Designing a minibinder for the Smg homolog

The target is the protein Smg homolog, with this sequence: MFDILVYLFENYYTPQACPAADVLAKRLAAAGFEHEDIDDALGWLYGLAETTERCVDLAQAPSSGIRIYTDSEYQQLGTESIGFIAFLESAGVLPAPLREIVIDRALAAPETPVSLAKTKIIALMVLWSQEAEIDNLVLEELLDDDGARRLH

Its binding site is mostly helical, a hydrophobic surface bordered by charged residues. The binder has 93 residues and starts as: SEEERERAERERSIRAMATLTVLVLRRYLERRGLEEELEGFSNRDIREILLELFEETAERGLYDEVSRLYAENPDPGPKMEVYLAFIKRVRAN

This is the structural model for those sequences.
Amino acid sequence: MFDILVYLFENYYTPQACPAADVLAKRLAAAGFEHEDIDDALGWLYGLAETTERCVDLAQAPSSGIRIYTDSEYQQLGTESIGFIAFLESAGVLPAPLREIVIDRALAAPETPVSLAKTKIIALMVLWSQEAEIDNLVLEELLDDDGARRLH
Amino acid sequence: SEEERERAERERSIRAMATLTVLVLRRYLERRGLEEELEGFSNRDIREILLELFEETAERGLYDEVSRLYAENPDPGPKMEVYLAFIKRVRAN
């Protein structure tokens, strides 16, 4: 799954640049990814779109302050991933609506607890998918090197 | 092999971290009114410098430990000051 997510980030400028799911699945198979991994990645991305819609609604509600994690969230995310999410919040890169999307998508990952390495990839995918207003210009510059170039 | 899979995962994590660190560093300087500290650096230049740093750290077997330090201390300031100093030193040399 995560190798596919990084492939999408590195090969497509925005989520809107991705082809429809059936065409995308064929391209991923032609790139050599396994069918089960493709299904997992597409299912995860579909859930990202659904979570985004729900969290946009939550963003209209007043913030309650510091995020309190449940025992289940601690078990599924682990203290390293929770600490990293808090780091991104403290840096101002991850506003509360995007934080909740990152948490939800990390909880949807098949691994328990989610490794810190995978949590970093999830956070990047959420920022890429949401074009976070604060960091959109920076992210676009890193991705939009004449649309044809890729990072080495 | 399992060793090859672990190396590939670390390399993907390093690439993600390099991009995230550019975002964090730019935001950190913006919030402090210090955007001039990186005048003349493109975000792509900064990412390349950080990518090489993180790759060398991984070759020394230290990347996982350094990566955990982000999670243990969510204060971005000390880490960003170290990276800023390193980036500026690379240009000066």

Binder helix 1 lies across target F84, I121 and L124. Helices 4 and 5 gather around target F87, and helix 3 meets target E141, L142 and D145. All structures and binding outcomes here are computed, not measured.

Each step alters the working design, the best so far. Substituted positions belong to the binder, and the residues they touch belong to the target.

Q: Take G to A at position 77, in helix 5, with no steady target contact. Is affinity left intact?

A: Predicted affinity actually increases, and we keep the substitution. Alanine makes no steady contact either, so it may act by stabilizing the helix.

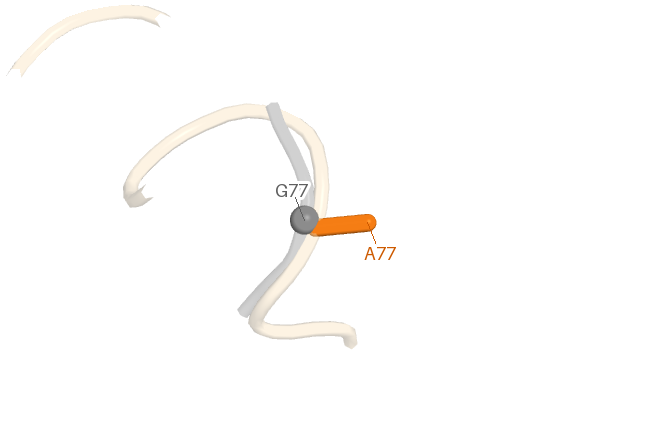
G to A at position 77, with old side chains gray, new ones orange and target residues, where close enough to appear, blue. Dashes in these pictures mark polar contacts in a single prediction; the discussion ignores those that don't recur across predictions.

Q: Now combine M to F at position 17, V to L at 24, A to M at 71 and N to I at 73. M17 touches F84 and K120; V24 touches F87, A91 and V93; A71 touches E80 and G83; N73 grazes F87. Does this hurt or help?

A: It hurts predicted binding badly. The binder shifts: F17 has no steady partner, L24 meets F87, S90 and A91, M71 moves to Y74, T79 and I82, and I73 finds I66. Added bulk may spoil the original fit.

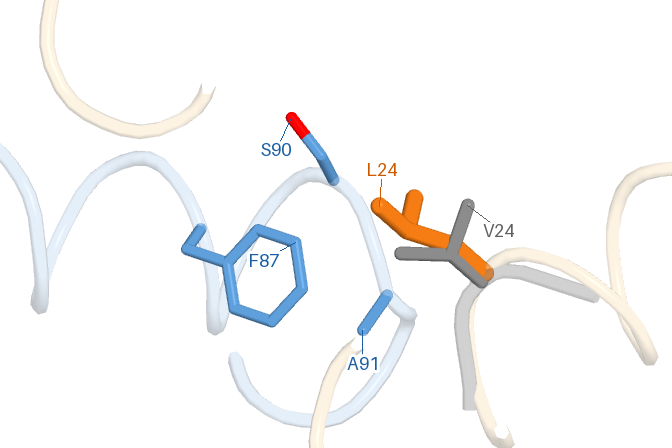
V to L at position 24, with target F87, S90 and A91.

Q: Is N to G at position 73 alone, in the loop that grazes F87, beneficial, detrimental or neutral?

A: Strongly detrimental in the prediction, with no reliable bound arrangement. So faint a contact hardly explains that; perhaps glycine loosens the loop.

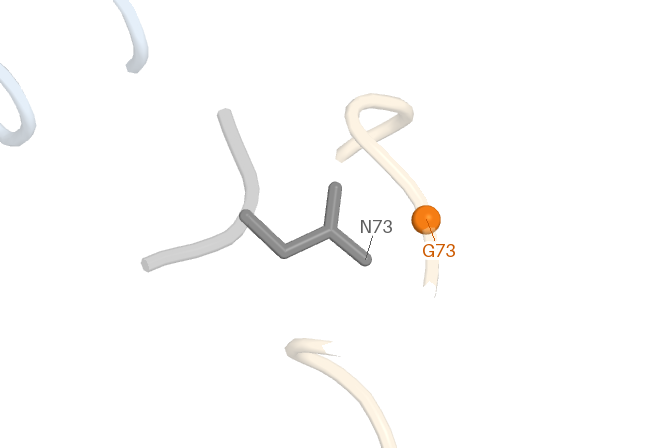
N to G at position 73.

Q: Consider T to L at position 19, L to Y at 20, N to M at 43 and Y to W at 70. T19 and L20 share L124, N43 hydrogen-bonds to E141, and Y70 rests against F87. What effect do you expect?

A: Binding is expected to diminish greatly, and the binder cannot be placed with confidence. Larger side chains may crowd the interface, though no single one can be blamed.

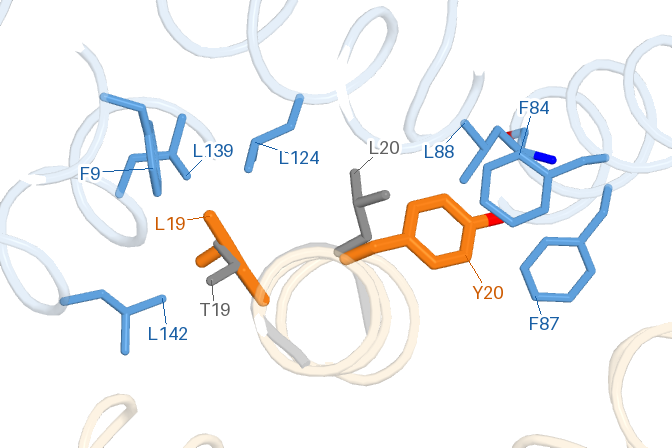
L to Y at position 20 and T to L at 19, with target F9, F84 and L124.

Q: R44, in helix 3, forms a salt bridge with D145. Would you rate R to L at position 44 positive, negative or null?

A: Negative, by prediction. Leucine touches L142 and D145, but that packing apparently cannot replace the charge pair.

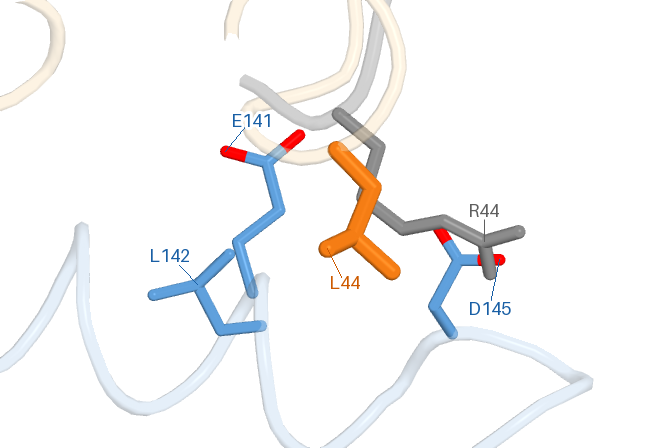
R to L at position 44, with target L142 and D145.

Q: Would R to E at position 44, replacing the same partner of D145, bind better or worse than the working design?

A: Far worse, as modelled, with no dependable placement. Leucine merely removes the attraction, whereas glutamate probably adds repulsion from this acidic stretch.

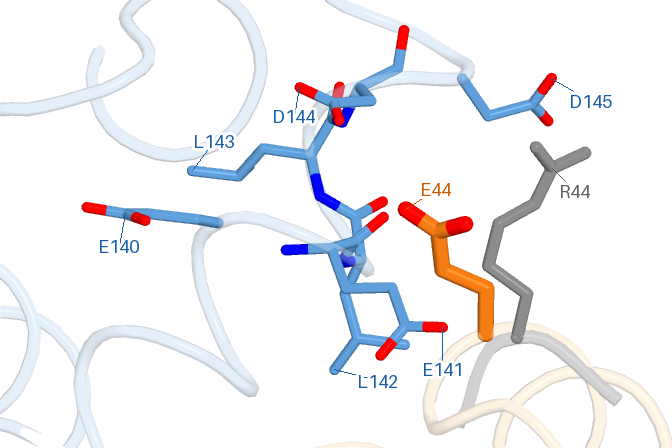
R to E at position 44, with target E141, D144 and D145.

Q: R31, in helix 1, hydrogen-bonds to the backbone of S90. Does R to N at position 31 leave affinity intact?

A: No, predicted affinity drops sharply, and the pose becomes uncertain. Asparagine can donate hydrogen bonds but is probably too short to reach.

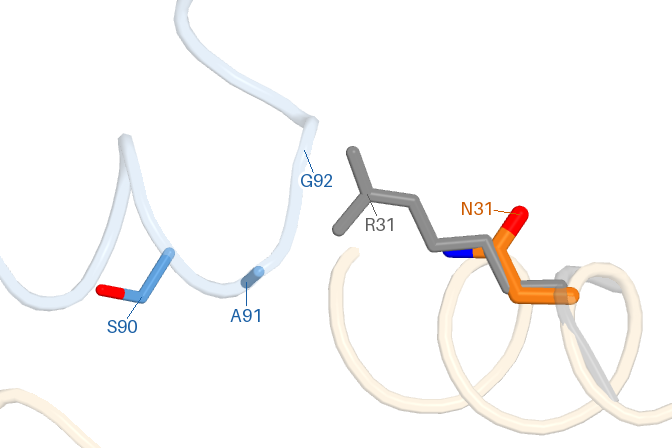
R to N at position 31, with target S90, A91 and G92.

Q: Try V to L at position 24, R to F at 27, R to S at 31 and R to H at 44. V24 sits against F87, A91 and V93, while the arginines respectively engage the G92 backbone, the S90 backbone and D145. Help or harm?

A: Severe predicted harm, and no convincing complex emerges. Losing three polar anchors is a plausible cause, but this step cannot separate the substitutions.

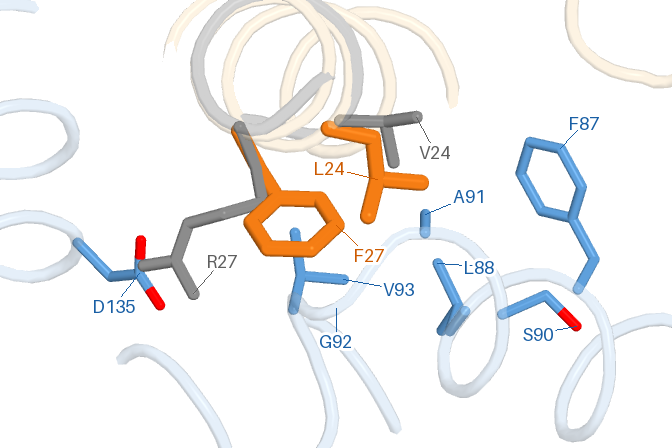
R to F at position 27 and V to L at 24, with target F87, G92 and V93.

Q: Next come Y to D at position 63, R to N at 68, Y to L at 70 and P to T at 76. Y63 hydrogen-bonds to K120, R68 pairs with E80, and Y70 and P76 touch F87. Beneficial, detrimental or neutral?

A: Highly detrimental, as computed, with the binding geometry unresolved. Together they may remove too much of the grip of helices 4 and 5.

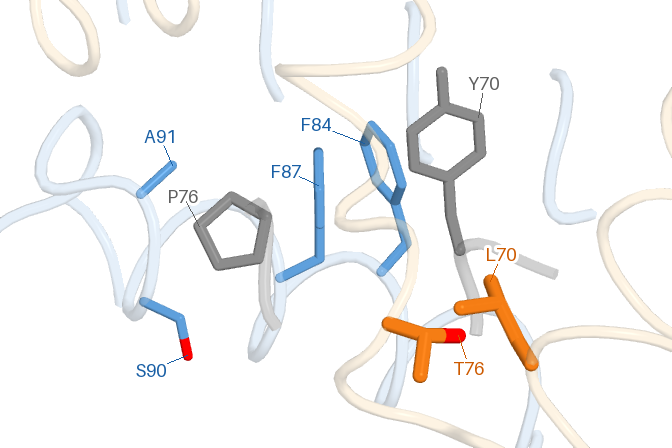
P to T at position 76 and Y to L at 70, with target F84, F87 and A91.

Q: What should we expect from E to P at position 9, R to N at 12, E to M at 30 and S to F at 67? E9 pairs with K118, R12 lies against D3 and V6, E30 brushes I134, and S67 hydrogen-bonds to K120.

A: Much weaker binding is expected, and no clear pose appears. Proline could disturb helix 1, and phenylalanine cannot supply serine's hydrogen bond, but neither is tested alone.

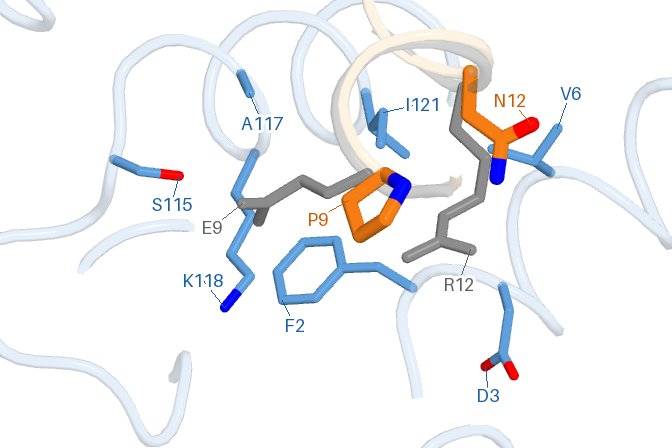
R to N at position 12 and E to P at 9, with target D3, V6 and K118.

Q: How would you rate A to T at position 71, where helix 4 meets E80 and G83?

A: Most likely null: predicted binding is about the same, so alanine stays. Threonine also reaches F84 and L116, but binder P74 loses F87 and P76 loses S90. Gains and losses may cancel.

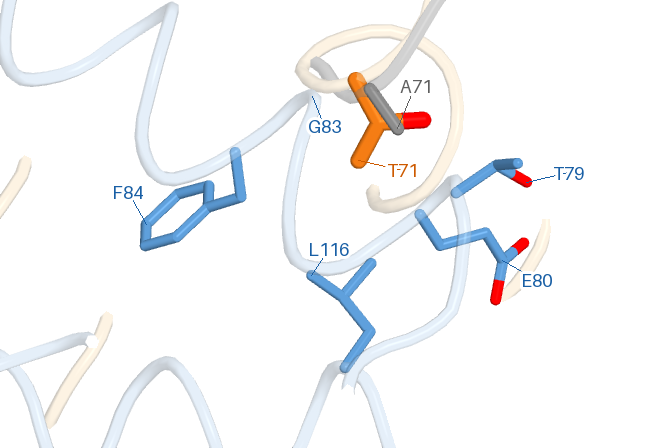
A to T at position 71, with target E80, G83, F84 and L116.

Q: P74, in a loop, nestles against A86 and F87. Would P to K at position 74 bind better or worse?

A: Far worse in the prediction, with no trustworthy placement. Proline's ring probably offers both a compact nonpolar contact and a stiff loop, which flexible lysine would lose.

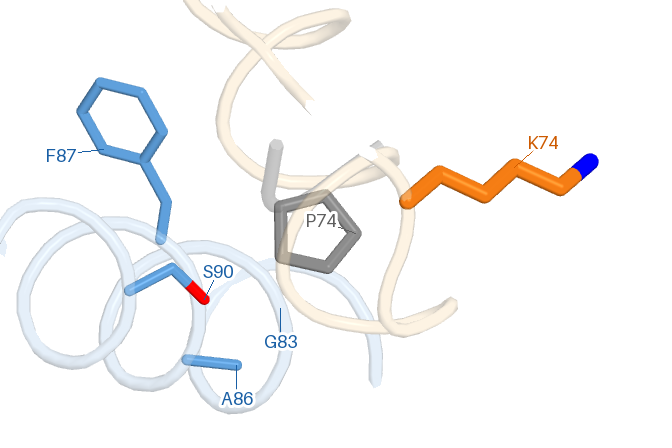
P to K at position 74, with target A86 and F87.

Q: Y70, in helix 4, leans on F87. Does affinity survive Y to L at position 70 by itself?

A: No, predicted affinity falls steeply. Leucine holds no steady target contact, suggesting that the ring's reach and flat face matter more than hydrophobicity alone.

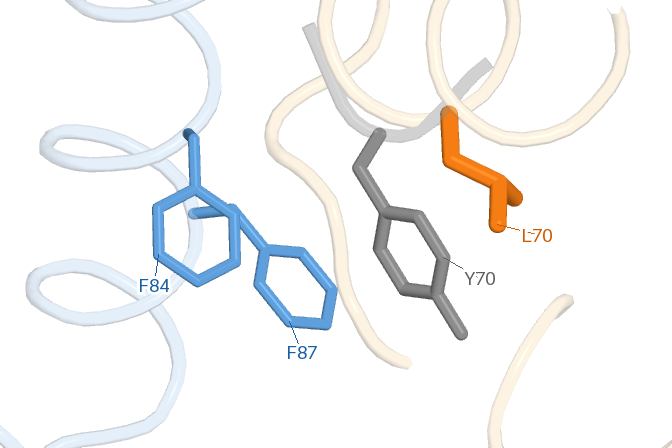
Y to L at position 70, with target F84 and F87.

Q: Does S to R at position 42, a loop residue that only skims E141, hurt or help?

A: It hurts greatly, as modelled, leaving the pose in doubt despite the nearby acid. The contacts do not explain this; serine may help start helix 3.

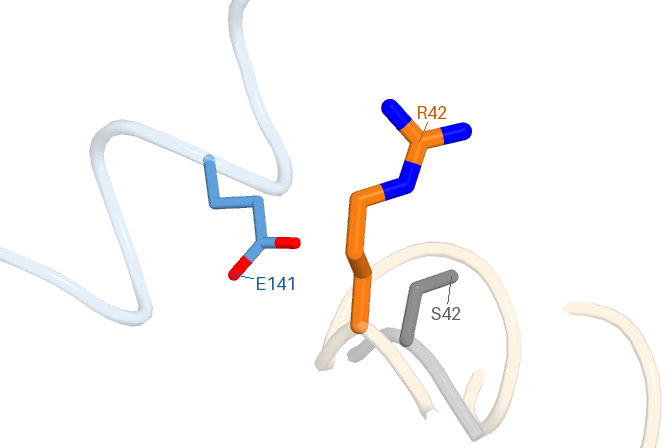
S to R at position 42, with target E141.

Q: L23, in helix 1, contacts D135, V138 and L139. Is L to M at position 23 beneficial, detrimental or neutral?

A: Beneficial, by prediction, and it joins A77 in the working design. Methionine contacts L127 instead; its flexible, unbranched chain may fit this hydrophobic surface better.

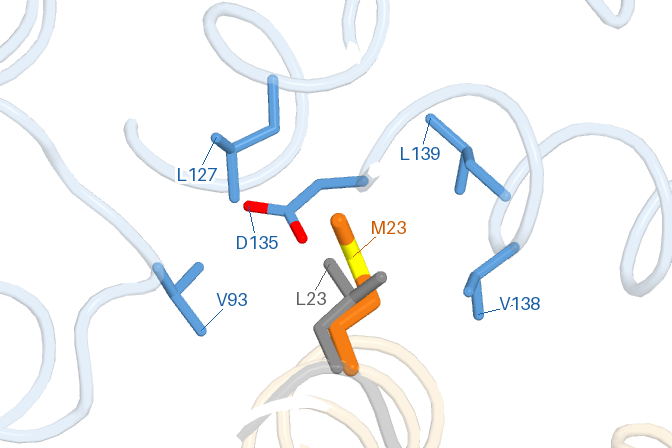
L to M at position 23, with target L127, V138 and L139.

Q: Take R to L at position 12, M to L at 17, E to R at 30 and N to S at 43. R12 touches D3 and V6, M17 touches F84 and K120, and E30 has no steady partner. N43 touches V138 and L142 and hydrogen-bonds to E141. What is the expected effect?

A: Binding is expected to improve, and all four are kept. L12 adds I121, L17 retains both partners, R30 has no steady contact, and S43 keeps only L142. Binder E9 and S13 gain hydrogen bonds to S115 and K120, respectively, while R68 loses its salt bridge to E80. Helix 1 may sit better, but no one substitution can take the credit.

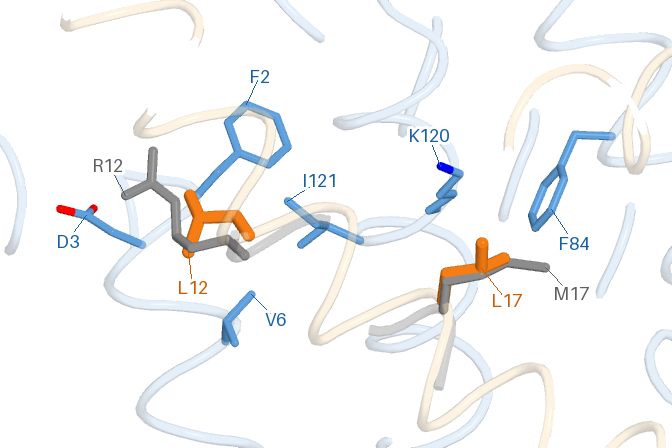
R to L at position 12 and M to L at 17, with target V6, F84, K120 and I121.

The best design carries L12, L17, M23, R30, S43 and A77, and is predicted to bind far better than the start: SEEERERAERELSIRALATLTVMVLRRYLRRRGLEEELEGFSSRDIREILLELFEETAERGLYDEVSRLYAENPDPAPKMEVYLAFIKRVRAN

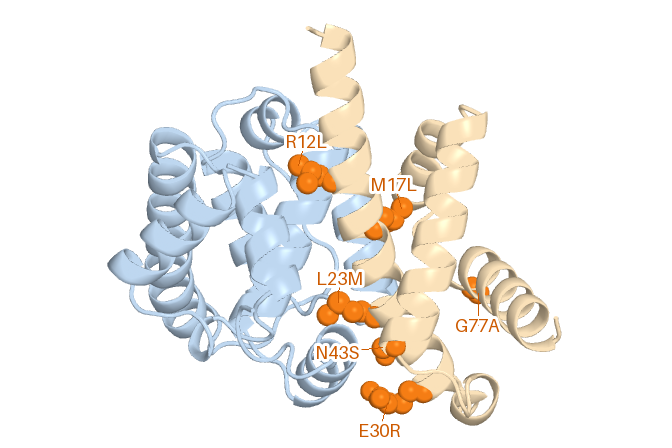
The final complex, with the target pale blue, the binder pale orange and changed side chains as orange spheres.

So what does this target want? The predictions favor a helix 1 with moderately sized nonpolar side chains at 12, 17, 20, 23 and 24, covering target I121, F84, L124, L139 and F87. They favor tyrosine at binder position 70 against target F87, supported by asparagine at 73, proline at 74 and alanine at 77.

Around that core, they favor binder arginines at 31, for the target backbone at S90, and at 44, for target D145. The best design also retains binder E9 against target K118, and hydroxyls at 63 and 67 for target K120. The predictions argue against an acid at 44, shortening 31 or 70, arginine at 42, loosening the loop at 73 and 74, or enlarging several interface residues at once.